# Reading a minibinder's interface with a phage minor capsid protein

The binder covers a surface made of a helix near the target's amino terminus, an exposed strand edge, and a partly hydrophobic stretch at the carboxyl terminus. The target is a minor capsid protein, or possibly one domain of it, from an unclassified member of the Caudoviricetes.

Target sequence: MLSNFSKNIMLEAAVKNGTDVYAAASSSSSVGSELTTPRQIIIFAAASSGSIVGNTSTPITIPAGGSVSHIHLFNAATGGDWLGTFALTVPETYGSEGSLNVTGLTITLG

The 65-residue minibinder lays a short strand along that edge and brings three helices to the rest of the site.

Starting design: MSFYLIFKSLEPMRRMLRKYIEKHPEYRREGEILLEELEEYDGKEMSLEDANELLRKVEERLRRS

Computed backbone of the complex, before any changes:
């Protein structure tokens, strides 16, 4: 059994390395399905026990008619590198404009 | 729940590992094995699945030494 040393360091290197990480709402697992709405910074706490947990503090605005099933992570507010994709437990289609606050976004190794 | 993560640049990981090993020598053996295994991904992307397989290899090597 590996200690949590390797797992925690790998996770922090990915999403807690001194560069801001942005969450983007998306209607599918495809990067091309990103909704036209501003990305919001997602803050990850220190990795612990092979997991790292992120939360947005400013909600993502979802336009009326927007469908959200996934969150993409990027290293910039616009453009940048795609870092990963997280499937929401409960996908939602917004009948009118709403807000999506990403809470408890968890990445686990092992 | 499913998630995908791509490790686009491994240099931050290498830097953090070296720094941590310096301050925590009890993890030196594990950290050095991890650095060696990461060399196979120099200039490459590493998926979450790749990371888990790499961790399995590190664990196996650590047990055998």
């Amino acid at each position: 059994m590996l200690s949590n040393f390797s797992k925690n360091i790998m996770l922090e290197a990915a999403v807690k390395n001194g560069t801001d990480v942005y969450a983007a709402a998306s209607s599918s697992s495809s990067v091309g399905s990103e909704l036209t709405t501003p990305r919001q910074i997602i803050i990850f706490a220190a990795a612990s026990s092979g997991s790292i947990v992120g939360n947005t503090s400013t909600p993502i605005t979802i336009p009326a008619g927007g469908s959200v099933s996934h969150i993409h992570l990027f290293n910039a507010a616009t453009g940048g590198d795609w870092l990963g994709t997280f499937a929401l437990t409960v996908p939602e289609t917004y009948g009118s404009e709403g807000s999506l606050n990403v809470t408890g976004l968890t990445i686990t190794l092992g | 729940m499913s998630f995908y993560l791509i490790f686009k640049s491994l240099e931050p990981m290498r830097r953090m590992l070296r720094k941590y090993i310096e301050k925590h020598p009890e993890y030196r053996r594990e950290g050095e094995i991890l650095l060696e295994e990461l060399e196979e991904y120099d200039g490459k992307e590493m998926s979450l699945e790749d990371a888990n397989e790499l961790l399995r290899k590190v664990e196996e090597r650590l047990r055998r030494s």

Every structure and outcome here reflects a computed view of the interface, not a laboratory measurement. Mutations are always in the binder, and each candidate is built on and compared with the running best, initially the starting design.

## 1. Leu55 to His

Leu55 to His yields a binder predicted to be looser than the running best. From the binder's third helix, leucine reaches target Leu2, Ser6, Lys7, Met10 and Leu109, whereas histidine keeps only Lys7. A polar ring probably suits this largely oily patch poorly, and leucine stays.

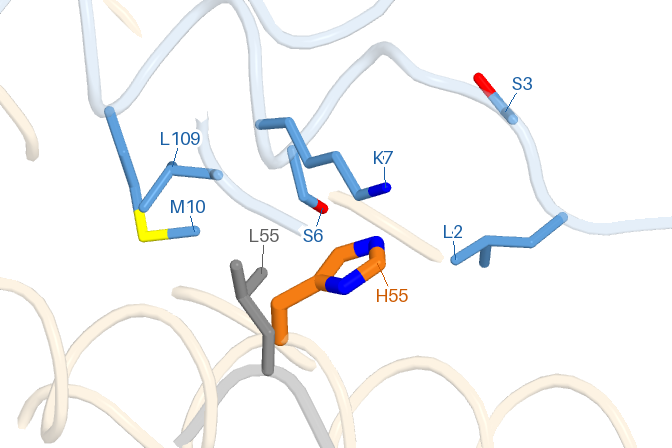
Leu55 to His near target Leu2, Ser6, Lys7, Met10 and Leu109, with the old side chain gray, the new one orange and target residues blue. In every panel, a dashed line is a polar contact in that particular model; the text counts only contacts that most of the models share.

## 2. Lys8 to Tyr

With Lys8 to Tyr, the binder is predicted to perform like the running best. This loop position keeps its contact with target Asp81, while tyrosine adds packing against target Trp82 and a hydrogen bond to its backbone. Extra contacts need not make a better design, and lysine is retained.

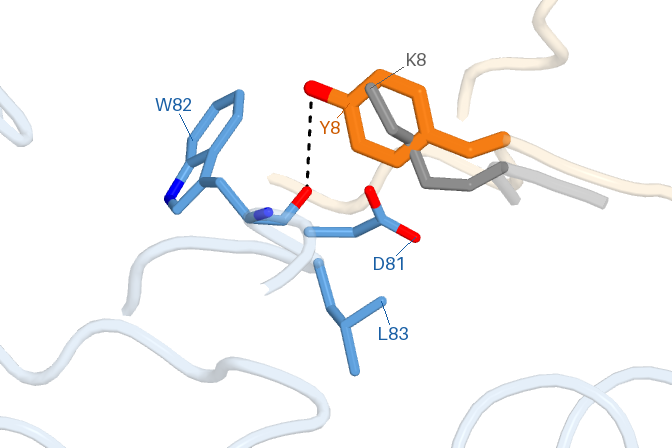
Lys8 to Tyr beside target Asp81, Trp82 and Leu83.

## 3. Ile6 to Phe

For Ile6 to Phe, computed binding is essentially unchanged. Either residue in this strand position rests against target Trp82 and forms a backbone hydrogen bond with target Leu83, a bond that requires no particular side chain. Binder Lys8 loses target Asp81 without evident cost. Isoleucine remains.

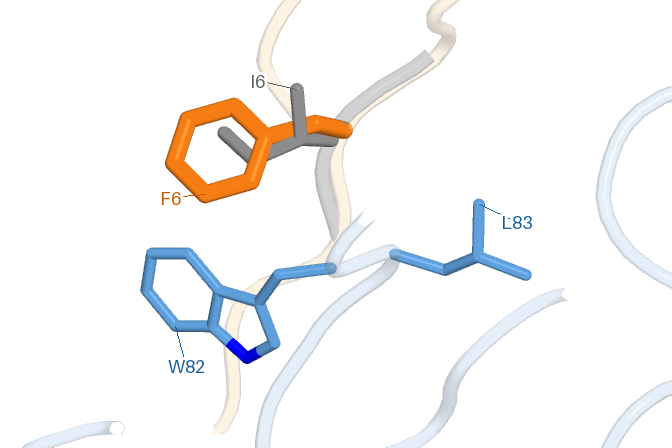
Ile6 to Phe beside target Trp82 and Leu83.

## 4. Ala51 to Leu

Ala51 to Leu has an unfavorable effect on predicted binding. Alanine, in the third helix, only grazes target Met10 and Leu109. Leucine presses against the latter, but binder Phe7 loses target Met10, and target Phe5 trades binder Leu17 and Glu30 for His24. The added bulk may shift the surrounding packing, so alanine stays.

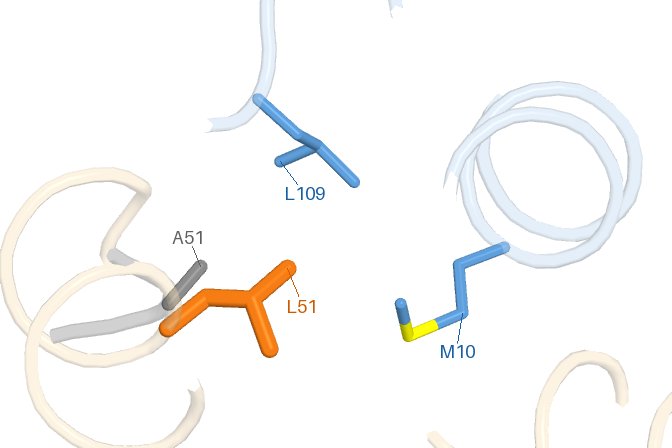
Ala51 to Leu near target Met10 and Leu109.

## 5. Leu48 to Ala

The prediction places Leu48 to Ala level with the running best. Shortening this third-helix residue leaves only a glancing contact with target Leu109, which suggests that its packing there contributes little. The mutation is not carried forward.

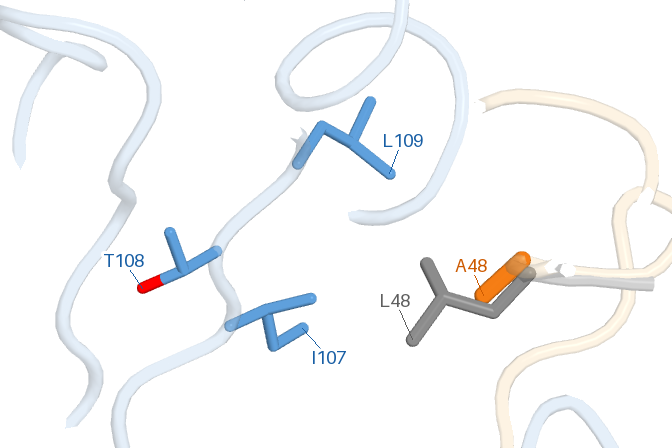
Leu48 to Ala near target Ile107, Thr108 and Leu109.

## 6. Met16 to Tyr

Met16 to Tyr yields a binder modelled as equivalent to the running best. On the first helix, methionine lies against target Glu12 and Ala13, while tyrosine meets target Ile9 instead. The strand pairing also shifts: binder Ser2 leaves target Ala87 and replaces binder Tyr4 as the backbone partner of target Thr85. With no net benefit, methionine is kept.

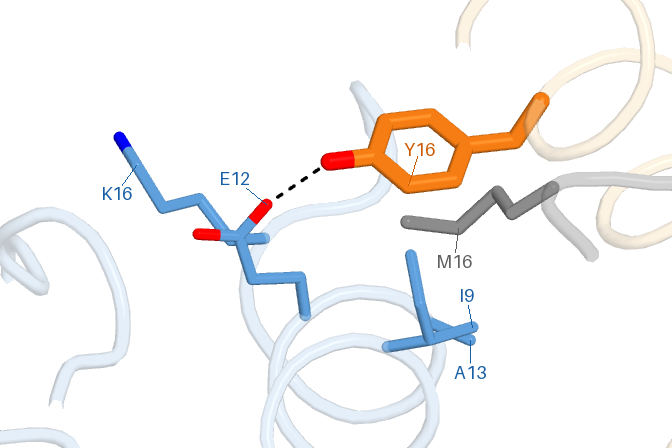
Met16 to Tyr near target Ile9, Glu12, Ala13 and Lys16.

## 7. Phe3 to Glu and Leu62 to Phe

With Phe3 to Glu and Leu62 to Phe together, the binder is expected to perform like the running best. In the strand, glutamate gives up packing against target Phe86 and Ile107 and merely brushes Thr85. In the third helix, phenylalanine firms up a marginal contact with target Leu2. This pair alone cannot tell us whether the effects cancel or are both small. Neither mutation is kept.

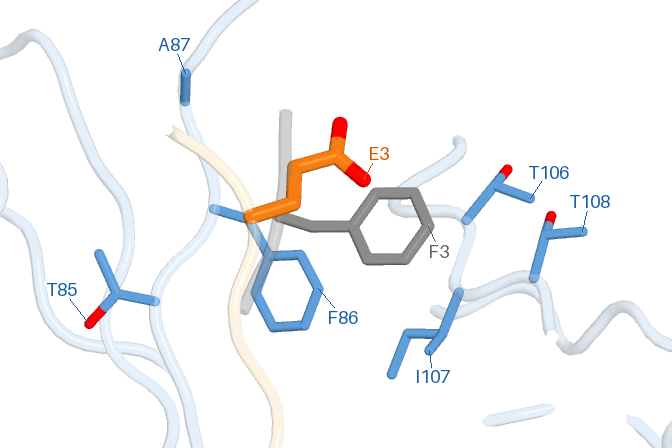
Phe3 to Glu near target Thr85, Phe86 and Ile107.

## 8. Glu30 to Met

For Glu30 to Met, predicted binding is weakened. Both side chains reach from the second helix to target Leu2 and Phe5, but only glutamate hydrogen-bonds to target Ser3 and Ser6. Binder Leu34 also loses touch with target Ser6. The missing hydrogen bonds are the likely cost, and glutamate stays.

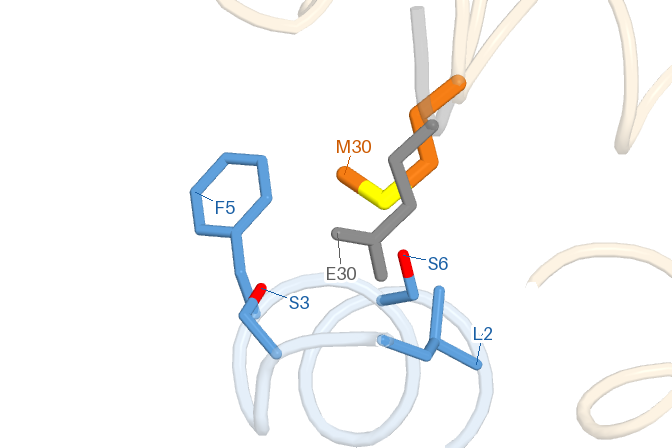
Glu30 to Met beside target Leu2, Ser3, Phe5 and Ser6.

## 9. Leu34 to Pro

Leu34 to Pro has a strongly unfavorable effect on modelled binding. Leucine sits in the second helix against target Ser6, but the variant cannot be placed reliably, so its contacts are unknown. Proline lacks the backbone hydrogen that a helix uses for bonding and may disrupt the fold. Leucine is retained.

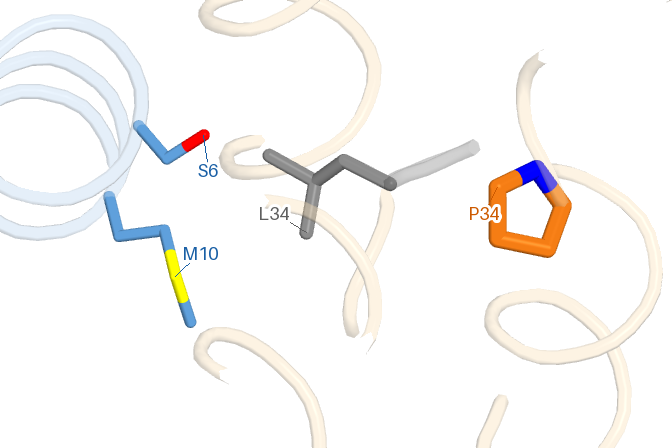
Leu34 to Pro, laid onto the earlier design's pose, near target Ser6 and Met10.

## 10. Ala51 to Tyr

The prediction places Ala51 to Tyr far below the running best. Tyrosine packs against target Met10, which alanine hardly reaches, but the binder strand loses its backbone hydrogen bonds to target Leu83, Thr85 and Ala87. Taken with candidate 4, this suggests a cramped position where larger side chains do more harm. Alanine stays.

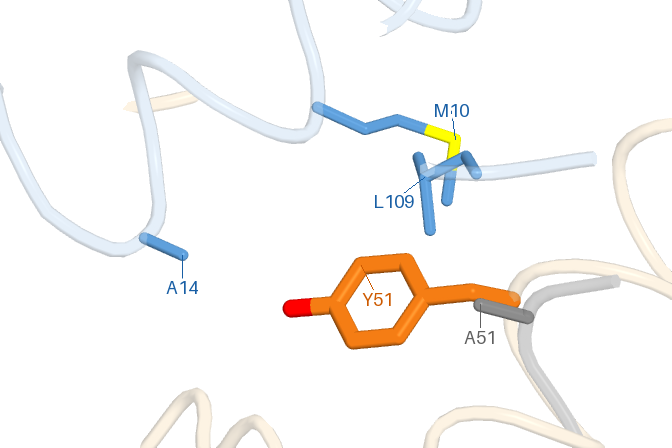
Ala51 to Tyr near target Met10, Ala14 and Leu109.

## 11. Leu62 to Phe

Leu62 to Phe alone yields predicted binding equivalent to that of the running best. The ring again makes fuller contact with target Leu2 than leucine does, but brings no benefit and is not kept. By inference, losing binder Phe3 in candidate 7 also costs little.

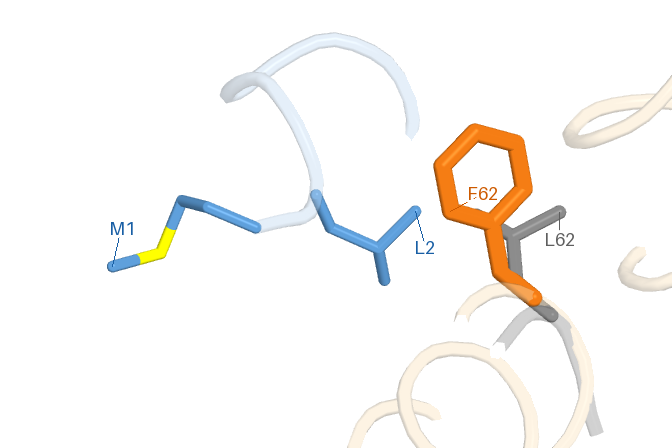
Leu62 to Phe beside target Met1 and Leu2.

## 12. Met1 to Asn and Leu17 to Phe

With Met1 to Asn and Leu17 to Phe, the binder is predicted to outperform the running best. At the binder's tip, methionine touches target Phe86, whereas asparagine finds no lasting partner. In the first helix, phenylalanine keeps leucine's contacts with target Phe5 and Ile9 and extends to Ser6 and Met10, although binder Glu30, Leu34 and Leu55 give up some packing.

Broader coverage of the target helix is a plausible explanation, but neither mutation is tested alone. Both are carried forward.

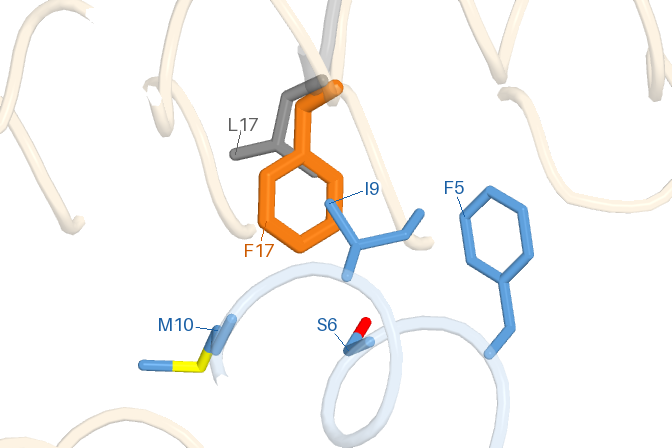
Leu17 to Phe against target Phe5, Ser6, Ile9 and Met10.

## 13. Phe3 to Val

For Phe3 to Val, computed binding improves. Both residues meet target Phe86 and Ile107, so the contacts do not explain the gain. Valine's branched side chain favors strands more than phenylalanine or glutamate does, which may help here. Valine joins the running best.

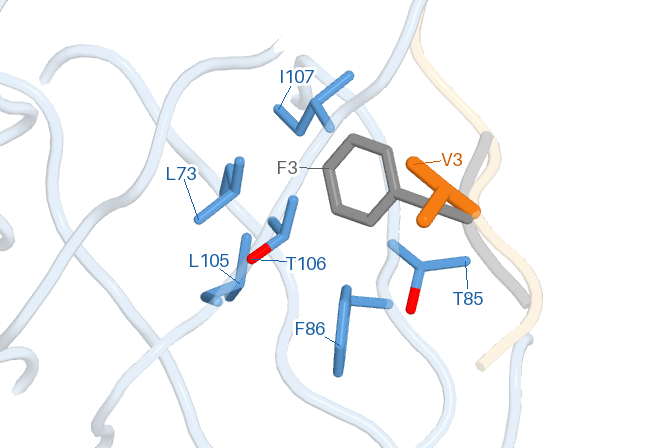
Phe3 to Val near target Leu73, Phe86 and Ile107.

## 14. Tyr4 to Glu

Tyr4 to Glu has a neutral effect on predicted binding. Packing against target Trp82 and the backbone hydrogen bond with target Thr85 both persist, and binder Ile6 gains contact with the same tryptophan. This strand position seems to work mainly through its backbone. Tyrosine remains.

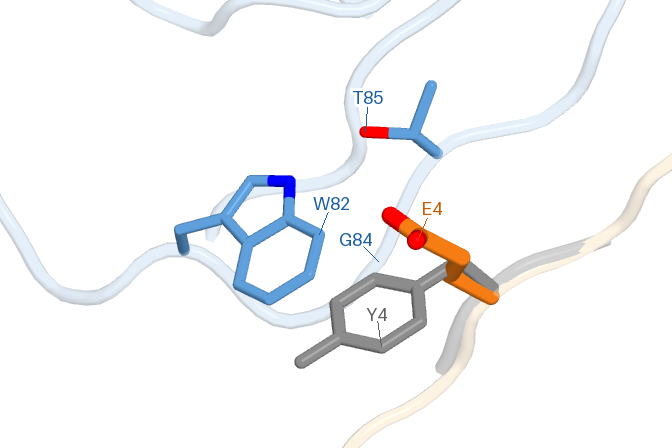
Tyr4 to Glu beside target Trp82, Gly84 and Thr85.

## 15. Leu5 to Phe

The prediction places Leu5 to Phe above the running best. Leucine reaches from the strand only to target Ile107, while phenylalanine also meets target Ala14, Val15 and Leu83. The ring probably fills a hydrophobic hollow between the target's helix and strands. Nearby, binder Phe7 gains target Leu109, while binder Leu48 loses target Ile107 and Leu109. The mutation is carried forward.

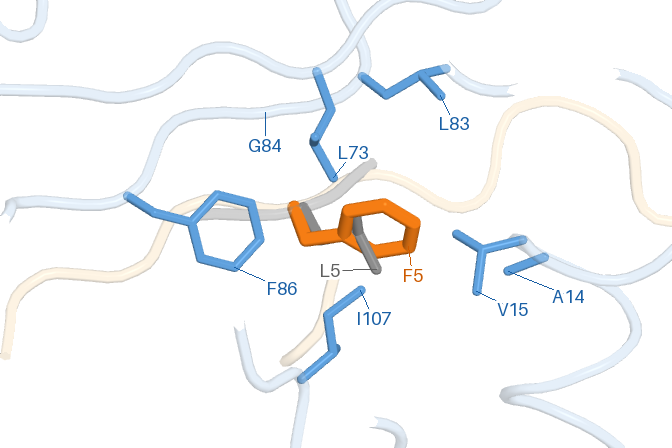
Leu5 to Phe among target Ala14, Val15, Leu83 and Ile107.

## 16. Phe7 to Pro and Leu54 to Lys

Phe7 to Pro with Leu54 to Lys yields a binder predicted to be far looser. In the running best, Phe7 extends from a loop to target Met10, Ala14 and Leu109, and Leu54 in the third helix skims target Met10. The variant has no dependable bound arrangement. Losing the ring, constraining the loop or placing a charge near an oily patch could each be responsible. Neither mutation is kept.

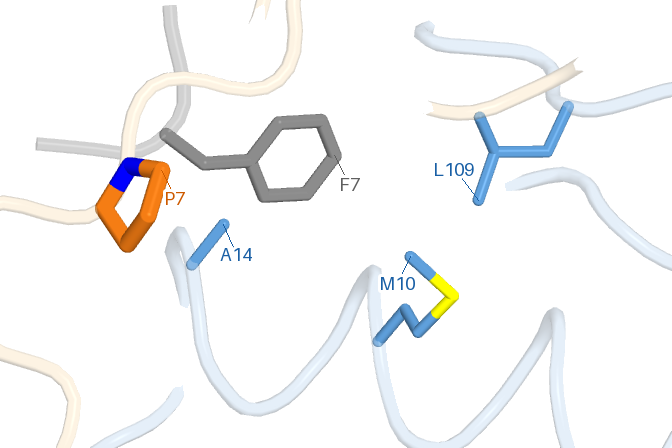
Phe7 to Pro, laid onto the earlier design's pose, near target Met10, Ala14 and Leu109.

## 17. Met13 to Gln

With Met13 to Gln, the binder is expected to underperform the running best. This first-helix position keeps target Ala13 but loses target Met10, and packing regained by binder Ile6, Glu30 and Leu34 does not compensate. Glutamine is similar in length to methionine, so its polarity is the likely problem. Methionine stays.

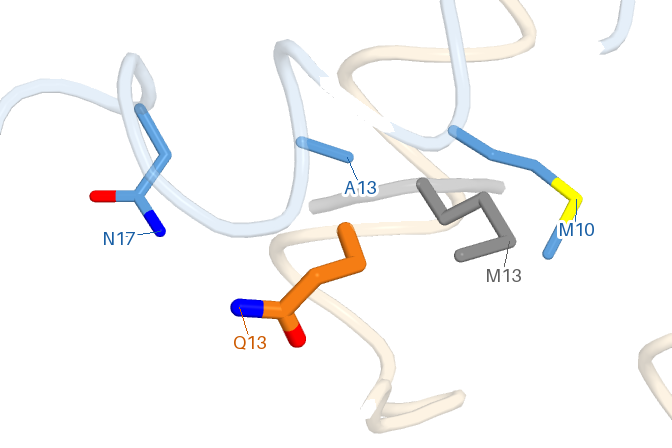
Met13 to Gln near target Met10, Ala13 and Asn17.

## The overall best design

Candidate 15 is the overall best, carrying Met1 to Asn, Phe3 to Val, Leu5 to Phe and Leu17 to Phe. It ranks far above the starting design, and its interface is predicted with confidence.

Final design: NSVYFIFKSLEPMRRMFRKYIEKHPEYRREGEILLEELEEYDGKEMSLEDANELLRKVEERLRRS

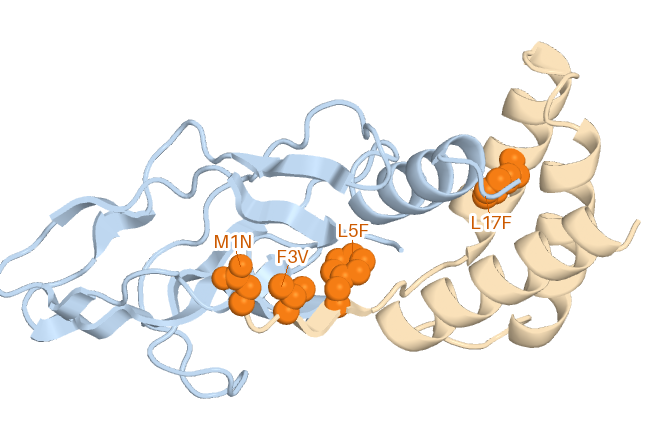
The whole final complex, with the target pale blue, the binder pale orange and side chains that differ from the start as orange spheres.

## What this target wants from a binder

The predictions favor hydrophobic cover for the target helix, especially target Met10, which is surrounded by binder Phe7, Met13, Phe17 and Leu55. Near the start of that helix they favor a polar partner, with binder Glu30 hydrogen-bonding to target Ser3 and Ser6.

Along the strand edge, the favored design pairs the backbone of binder positions 2, 4 and 6 with target Ala87, Thr85 and Leu83. It places a compact valine at position 3 and an aromatic ring at position 5, between the target's helix and strands. Binder positions 4, 6, 8, 16, 48 and 62 tolerate the substitutions tried.

The predictions argue against polar replacements at binder positions 13 and 55, bulk at 51, loss of hydrogen bonding at 30, proline at 34, and the combination of proline at 7 with lysine at 54.